Side-chain swaps in a minibinder against a CheX-like domain protein

The target was a chemotaxis phosphatase CheX-like domain-containing protein from Betaproteobacteria.

Target sequence: MATLNETDLKLFVDSIRTYLKVTTRQEPQITSAFLGTEDLEGFEFNGIVTFSGSHNGHVVVSMPARLVREILLLQHETDLRDSNLLDAVGEIANTLAGNARKSLGSELDISVPVKVQGLNGIKARVRKHPYVITLRWNHYEAMVCVDMDRRH

Starting binder sequence: LSEEIREKIKKFAGKLMGPDAPEILELLEQMLEQGLSREQMLRALKIFFPDYDDEIVEKVLPLFLVEVEN

Here is the predicted structure of the unmutated complex.
Amino acid sequence: MATLNETDLKLFVDSIRTYLKVTTRQEPQITSAFLGTEDLEGFEFNGIVTFSGSHNGHVVVSMPARLVREILLLQHETDLRDSNLLDAVGEIANTLAGNARKSLGSELDISVPVKVQGLNGIKARVRKHPYVITLRWNHYEAMVCVDMDRRH
Amino acid sequence: LSEEIREKIKKFAGKLMGPDAPEILELLEQMLEQGLSREQMLRALKIFFPDYDDEIVEKVLPLFLVEVEN
């Protein structure tokens, strides 16, 4: 079973960079991309999509409330309740997963997003060594974690 | 879920799952509110709490699902 390679990692880096550039008119800075070897702290709002079919795995988008609120405001949304923030991170994760399916082929199945709000500290803990993408956008930090293996 | 039932489940699960029990229960409640399948919930638990996913499945999730679904 092959692990995520550099080309597949770049796909997710490019996807989150493009998403933020298009939706906010402001490109994020990718601050790191690395193989996670220990528990990681995420942020309060998490969107998760799982992969099946040609690949197994998942993508997690983890963002603080203030980042998600700013994205919604720039999209001209005025409803900033936590439920709408949660829907937004789910939509972001779904967009990244959809871009992956577009690039890797129609045999990649993606789940509906799982949306999780961590009240003051649900952490994205990773014992399996996923790739971790960290970014900074308008002084906010965010994280995208990708764990994906090709099935054969 | 009534608040009384939720508190009893939290107390029982806390004895079985240790210090992460409140966070695990919160995750389970959020996923149940979204209508996720058992398989989806298990995959999400594995992402956030990889050390506890098998124990949670075998001892807590079935009890929690019975109380919520009925």

None of these binders was made or assayed, and all structures and binding effects are computed predictions.

In round 1, the binder carrying A44V was predicted to outperform the starting sequence in binding the target. Ala44, on binder helix 3, had only grazed Val114 in a target strand, whereas Val44 packed against it. Binder Met31 lost its own contact with that valine, but the larger, branched side chain probably filled the nonpolar space better overall. This variant became the parent sequence, the best design so far and the basis for further swaps.

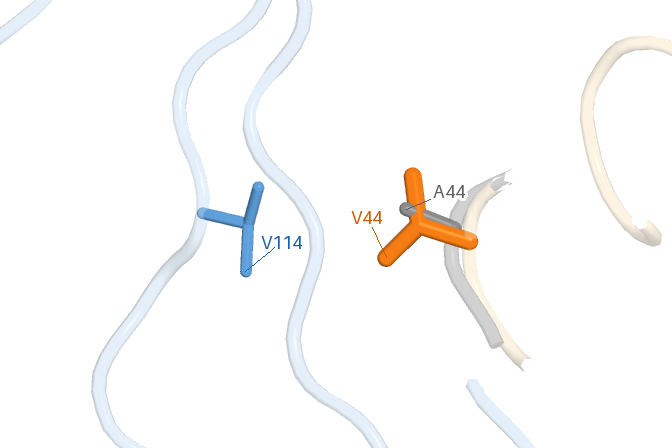
A44V beside target Val114, with the old side chain in gray, the new one in orange and the target in blue. The close-ups each come from a single predicted structure, whose polar contacts are dashed; only those that persist from model to model count as bonds in the text.

In round 2, judged against the parent sequence, Q30Y conferred diminished predicted binding. Gln30, on binder helix 2, had rested on target Val116 and hydrogen-bonded to the backbone of Gln117. Tyr30 instead met target Val114 and the backbone of Lys115, and the binder shifted. Although binder Met31 and Arg43 gained contacts, Leu27 left target Val116 and binder Gln34 lost its hold on Lys115. The bulky ring seemed to fit along this strand less well than the slender amide, and Gln30 was retained.

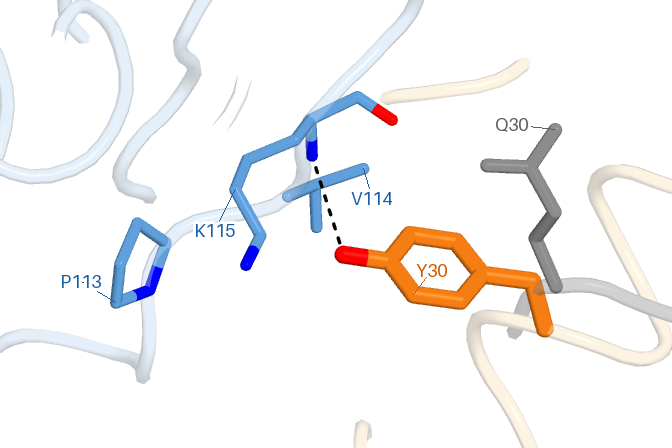
Q30Y near target Pro113, Val114 and Lys115, with the old binder laid onto the new pose.

In round 3, the model suggested that E23L+Q34I+R43Q+I47Y left affinity far lower than before. On binder helix 2, Glu23 had only brushed target Asn120, while Leu23 reached Val116. Ile34 lay against target Val112 and Val114, but its side chain could not replace the hydrogen bond from Gln34 to the Lys115 backbone. On helix 3, Gln43 touched target Gly57 and bonded to His58, giving up the arginine's packing on Thr50 and its bonds to the Phe51 and Gly57 backbones. Tyr47 kept the isoleucine's contact with target His58 and added Ile48, Val60 and Val126.

The pose also moved, with binder Gln30 switching its backbone bond from target Gln117 to Lys115, binder Gln40 bonding to Thr50, and binder Leu36 leaving Val114. Loss of the original backbone hydrogen bonds may have outweighed the new packing, although no single swap could be blamed. None was kept.

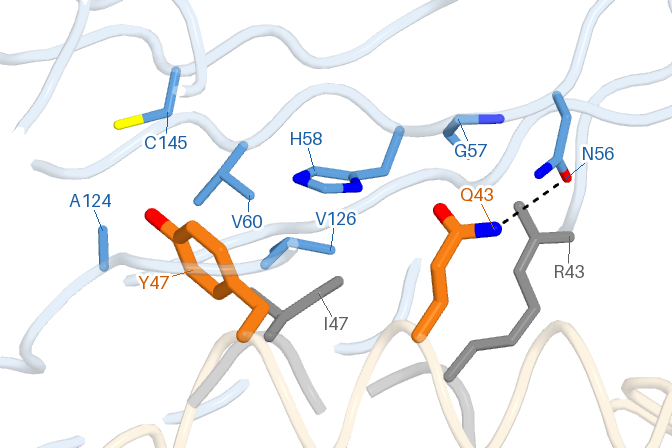
I47Y and R43Q among target residues including Asn56, Gly57, His58, Val60 and Val126.

With L36K, in round 4, the binder was predicted to grip the target about the same. Lys36, in a binder loop, packed against target Val114 as the leucine had, presumably through its hydrocarbon stem, and added a hydrogen bond to the Pro113 backbone. Binder Met31 regained target Val114, while binder Phe48 lost Val116. These changes apparently balanced out, and the parent sequence stood.

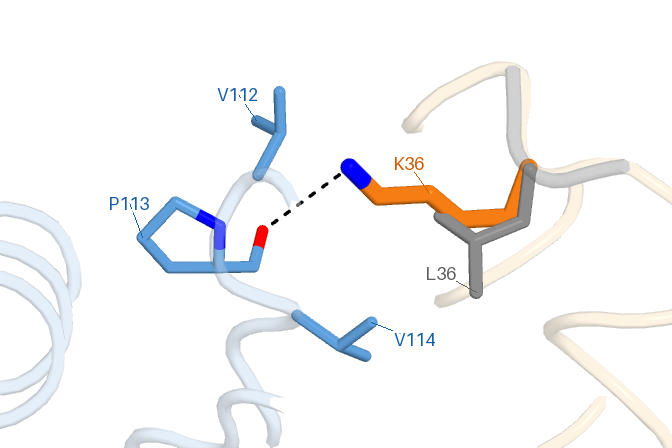
L36K beside target Val112, Pro113 and Val114.

In round 5, the binder carrying E26R+Q40N+R43H+F48Y matched the parent sequence in predicted binding. On helix 2, Arg26 reached target Gly118, where the glutamate had had no steady partner. On helix 3, Asn40 exchanged a glancing contact with target Ser111 for a hydrogen bond to Thr50. His43 preserved the arginine's packing on target Thr50 and bond to the Gly57 backbone, but bonded to His58 in place of the Phe51 backbone. Tyr48 stayed on target Ile48 and traded Asn46, Val116 and Ile122 for Leu119 and Gly121. Binder Leu27, Val44 and Ile47 also gained nonpolar contacts. Gains may have offset losses within the set, and it was not adopted.

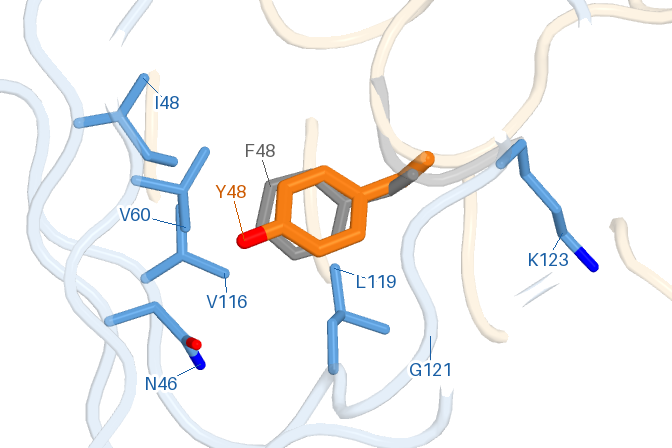
F48Y among target residues including Asn46, Ile48, Val116, Leu119 and Gly121.

In round 6, relative to the parent sequence, L27R conferred greatly diminished binding in the prediction. Both leucine and arginine at this helix 2 position lay against target Val116, so the contacts alone did not explain the drop. A plausible cause was the cost of drawing a charged group out of water onto a nonpolar surface. Leu27 was retained.

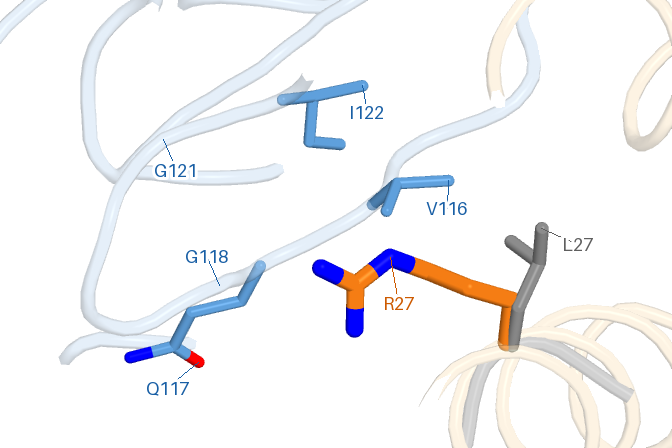
L27R near target Val116, Gln117, Gly118, Gly121 and Ile122.

In round 7, the model suggested that E23D+Q40L+Y52H+E67I left affinity higher than before. Gln40, on binder helix 3, had scarcely reached target Ser111, whereas Leu40 packed against Thr50, Ser111 and Val114. On helix 2, Asp23 settled against target Gly121 in place of the glutamate's faint contact with Asn120, and binder Met31 returned to Val114. Binder positions 52, in a loop, and 67, on helix 4, had no steady target contact before or after. Extension of the nonpolar cluster around Val114 was a reasonable explanation, though this round did not separate the contributions. All four swaps entered the parent sequence.

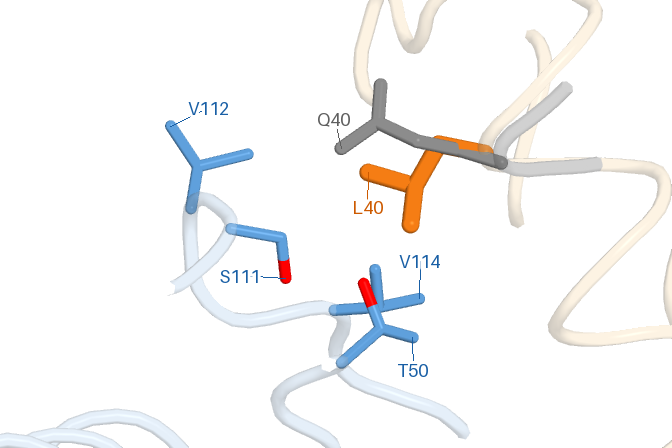
Q40L beside target Thr50, Ser111, Val112 and Val114.

With E26N, in round 8, the binder's modelled grip on the target stayed about the same. Glu26, on helix 2, had by now come to rest on target Ile122, and the shorter Asn26 only skimmed Gln117 and Leu119. Elsewhere, binder Asp51 gained packing and a salt bridge with target Arg125. Either the lost contact mattered little or the new pairing made up for it. The swap was not kept.

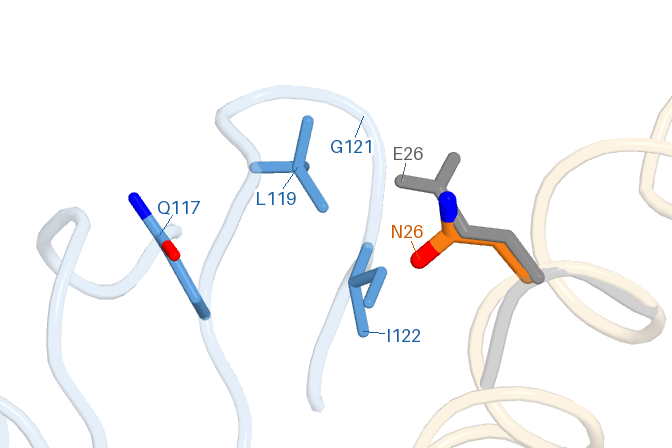
E26N near target Gln117, Leu119, Gly121 and Ile122.

In round 9, the binder carrying E7R was predicted to bind about as well as the parent sequence. Neither side chain at this helix 1 position made steady contact with the target, which probably explained why reversing the charge had so little effect. Glu7 remained.

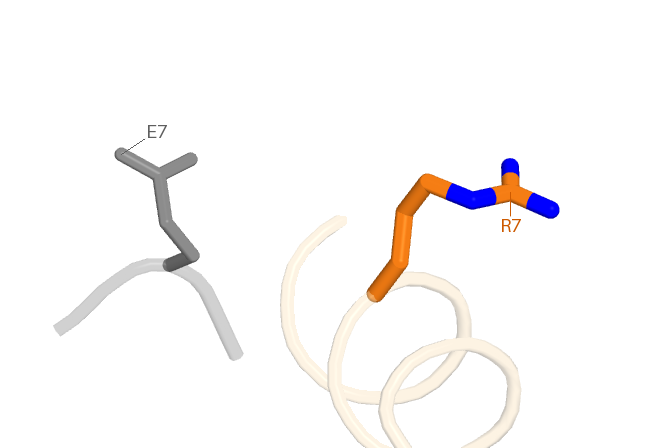
E7R, with the old binder laid onto the new pose and no target residue close enough to be drawn.

In round 10, judged against the parent sequence, P62D conferred improved predicted binding. Position 62 lay on binder helix 4 and engaged the target with neither residue, so the contacts offered no explanation. Proline lacks the backbone amide hydrogen used in helical hydrogen bonding, and replacing it may have steadied the binder's fold. Asp62 was carried forward.

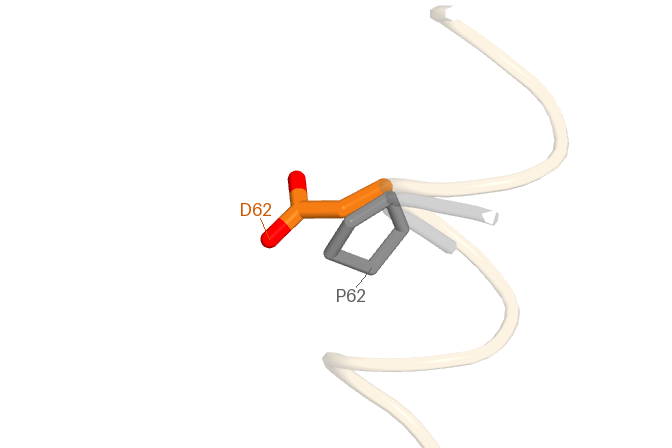
P62D, with no target residue close enough to be drawn.

In round 11, the model suggested that L40H left affinity lower than before. Leu40, on binder helix 3, had spanned target Thr50, Ser111 and Val114, while His40 held only Val114. The flat, more polar ring probably fitted this patch less closely. This single swap supported a role for leucine in the gain of round 7, and Leu40 stayed.

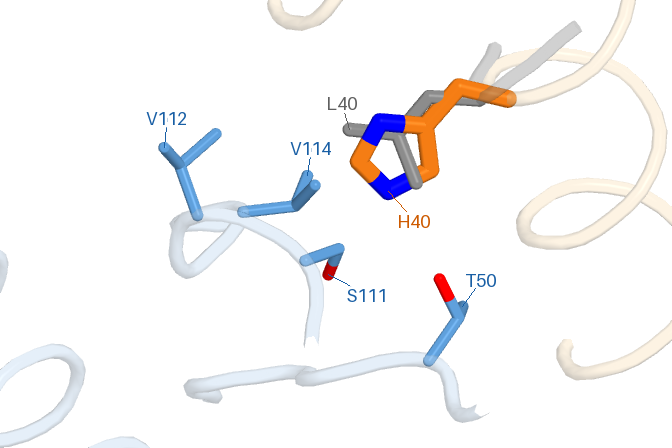
L40H beside target Thr50, Ser111, Val112 and Val114.

With K8R, in round 12, the binder was expected to hold the target about as firmly as before. The swap preserved a positive charge on helix 1, at a site with no lasting target contact in either form. It was not adopted.

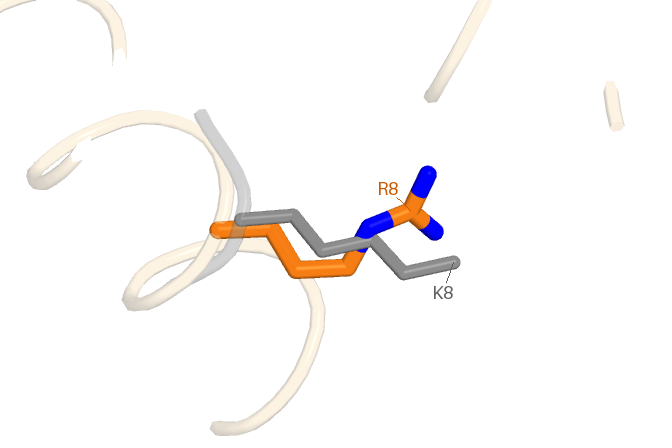
K8R, with no target residue near enough to appear.

In round 13, the binder carrying L27K+F48Y+D51S+D54P fell far below the parent sequence in predicted binding. It could not be placed reliably on the target, so its new contacts were unknown. In the parent, Leu27 on helix 2 had covered target Val116 and Leu119, and Phe48 on helix 3 had met the same residues along with Ile48 and Ile122. Binder Asp51, in a loop, had formed a salt bridge with target Lys123 while lying near the like-charged Asp39. Binder Asp54, on helix 4, had had no steady target contact.

A positive charge at position 27 was a likely contributor, given round 6, whereas F48Y had been tolerated in other company in round 5. The missing salt bridge or a proline in helix 4 could also have mattered. The whole set was discarded.

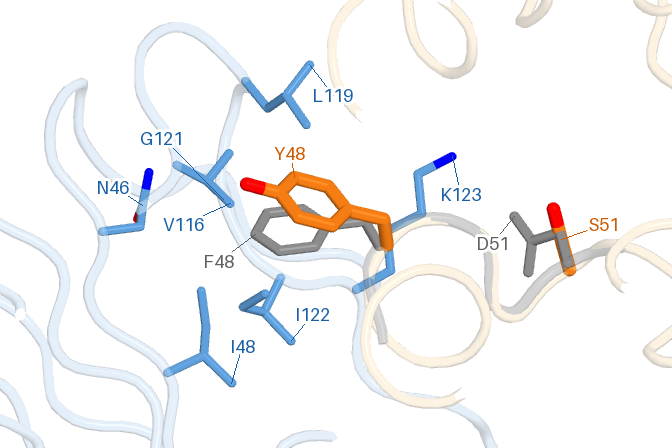
F48Y and D51S near target residues including Ile48, Val116, Leu119, Ile122 and Lys123, with the variant laid onto the earlier design's pose.

In round 14, compared with the parent sequence, P22G conferred essentially no change in predicted binding. Neither residue at this helix 2 site contacted the target steadily. Removing a proline was thus not always useful, perhaps because flexible glycine also favors helices poorly. Pro22 was retained.

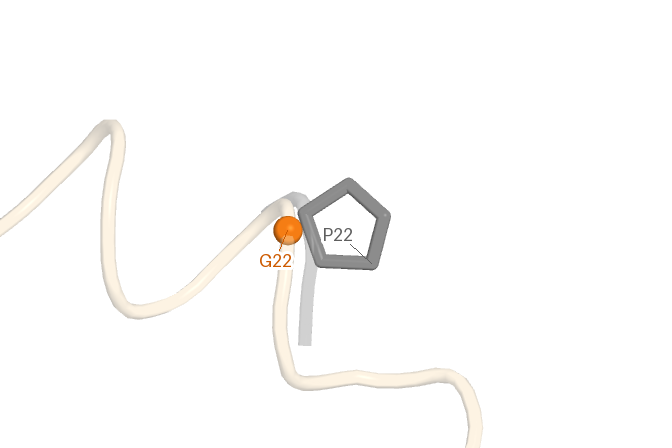
P22G, with no target residue within drawing distance.

In round 15, the model suggested that L28M left affinity about where it was. Unlike its helix 2 neighbor Leu27, position 28 had no steady target partner before or after, and the swap kept its nonpolar character. The parent sequence was unchanged.

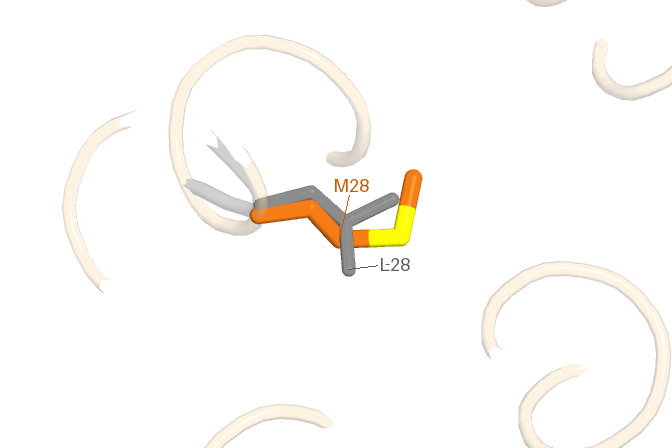
L28M, with no target residue close enough to be shown.

With D53E, in round 16, the binder's computed grip was about the same. Lengthening this acidic loop residue preserved its charge and still left it without steady target contact. Asp53 was kept.

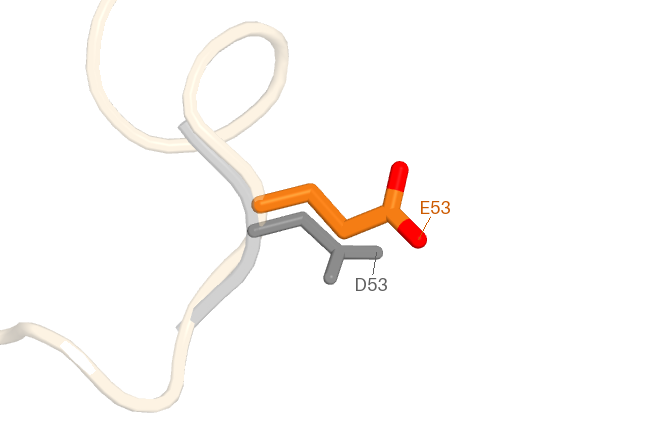
D53E, with no target residue near enough to be drawn.

The best design overall was that of round 10, carrying E23D+Q40L+A44V+Y52H+P62D+E67I. It was predicted to bind far better than the starting sequence, and its interface was modelled with confidence.

Final binder sequence: LSEEIREKIKKFAGKLMGPDAPDILELLEQMLEQGLSRELMLRVLKIFFPDHDDEIVEKVLDLFLVIVEN

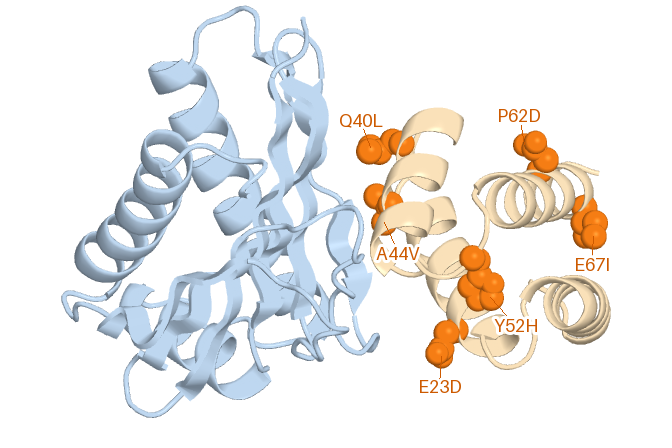
The final complex, with the target in pale blue, the binder in pale orange and the side chains that differ from the start as orange spheres.

Taken together, the predictions favored a binder whose helices 2 and 3 covered the target's Val114, Val116 and nearby residues with nonpolar side chains. The most direct evidence supported binder Val44 against target Val114, binder Leu40 across Thr50, Ser111 and Val114, and binder Leu27 on Val116 and Leu119. Binder Met31, Leu36, Ile47 and the aromatic Phe48 completed the packing, although lysine was tolerated at 36 and, in one combination, tyrosine at 48.

Around this patch, the predictions favored polar side chains able to hydrogen-bond to the target backbone, namely binder Gln30 to Gln117, binder Gln34 to Lys115, and binder Arg43 to Phe51 and Gly57, though positions 34 and 43 were changed only in combinations. They disfavored a positive charge at binder position 27, tyrosine at 30, histidine at 40, and added packing that came at the expense of those backbone bonds. Single swaps away from the interface were largely neutral, apart from the predicted gain on replacing the helix 4 proline with aspartate.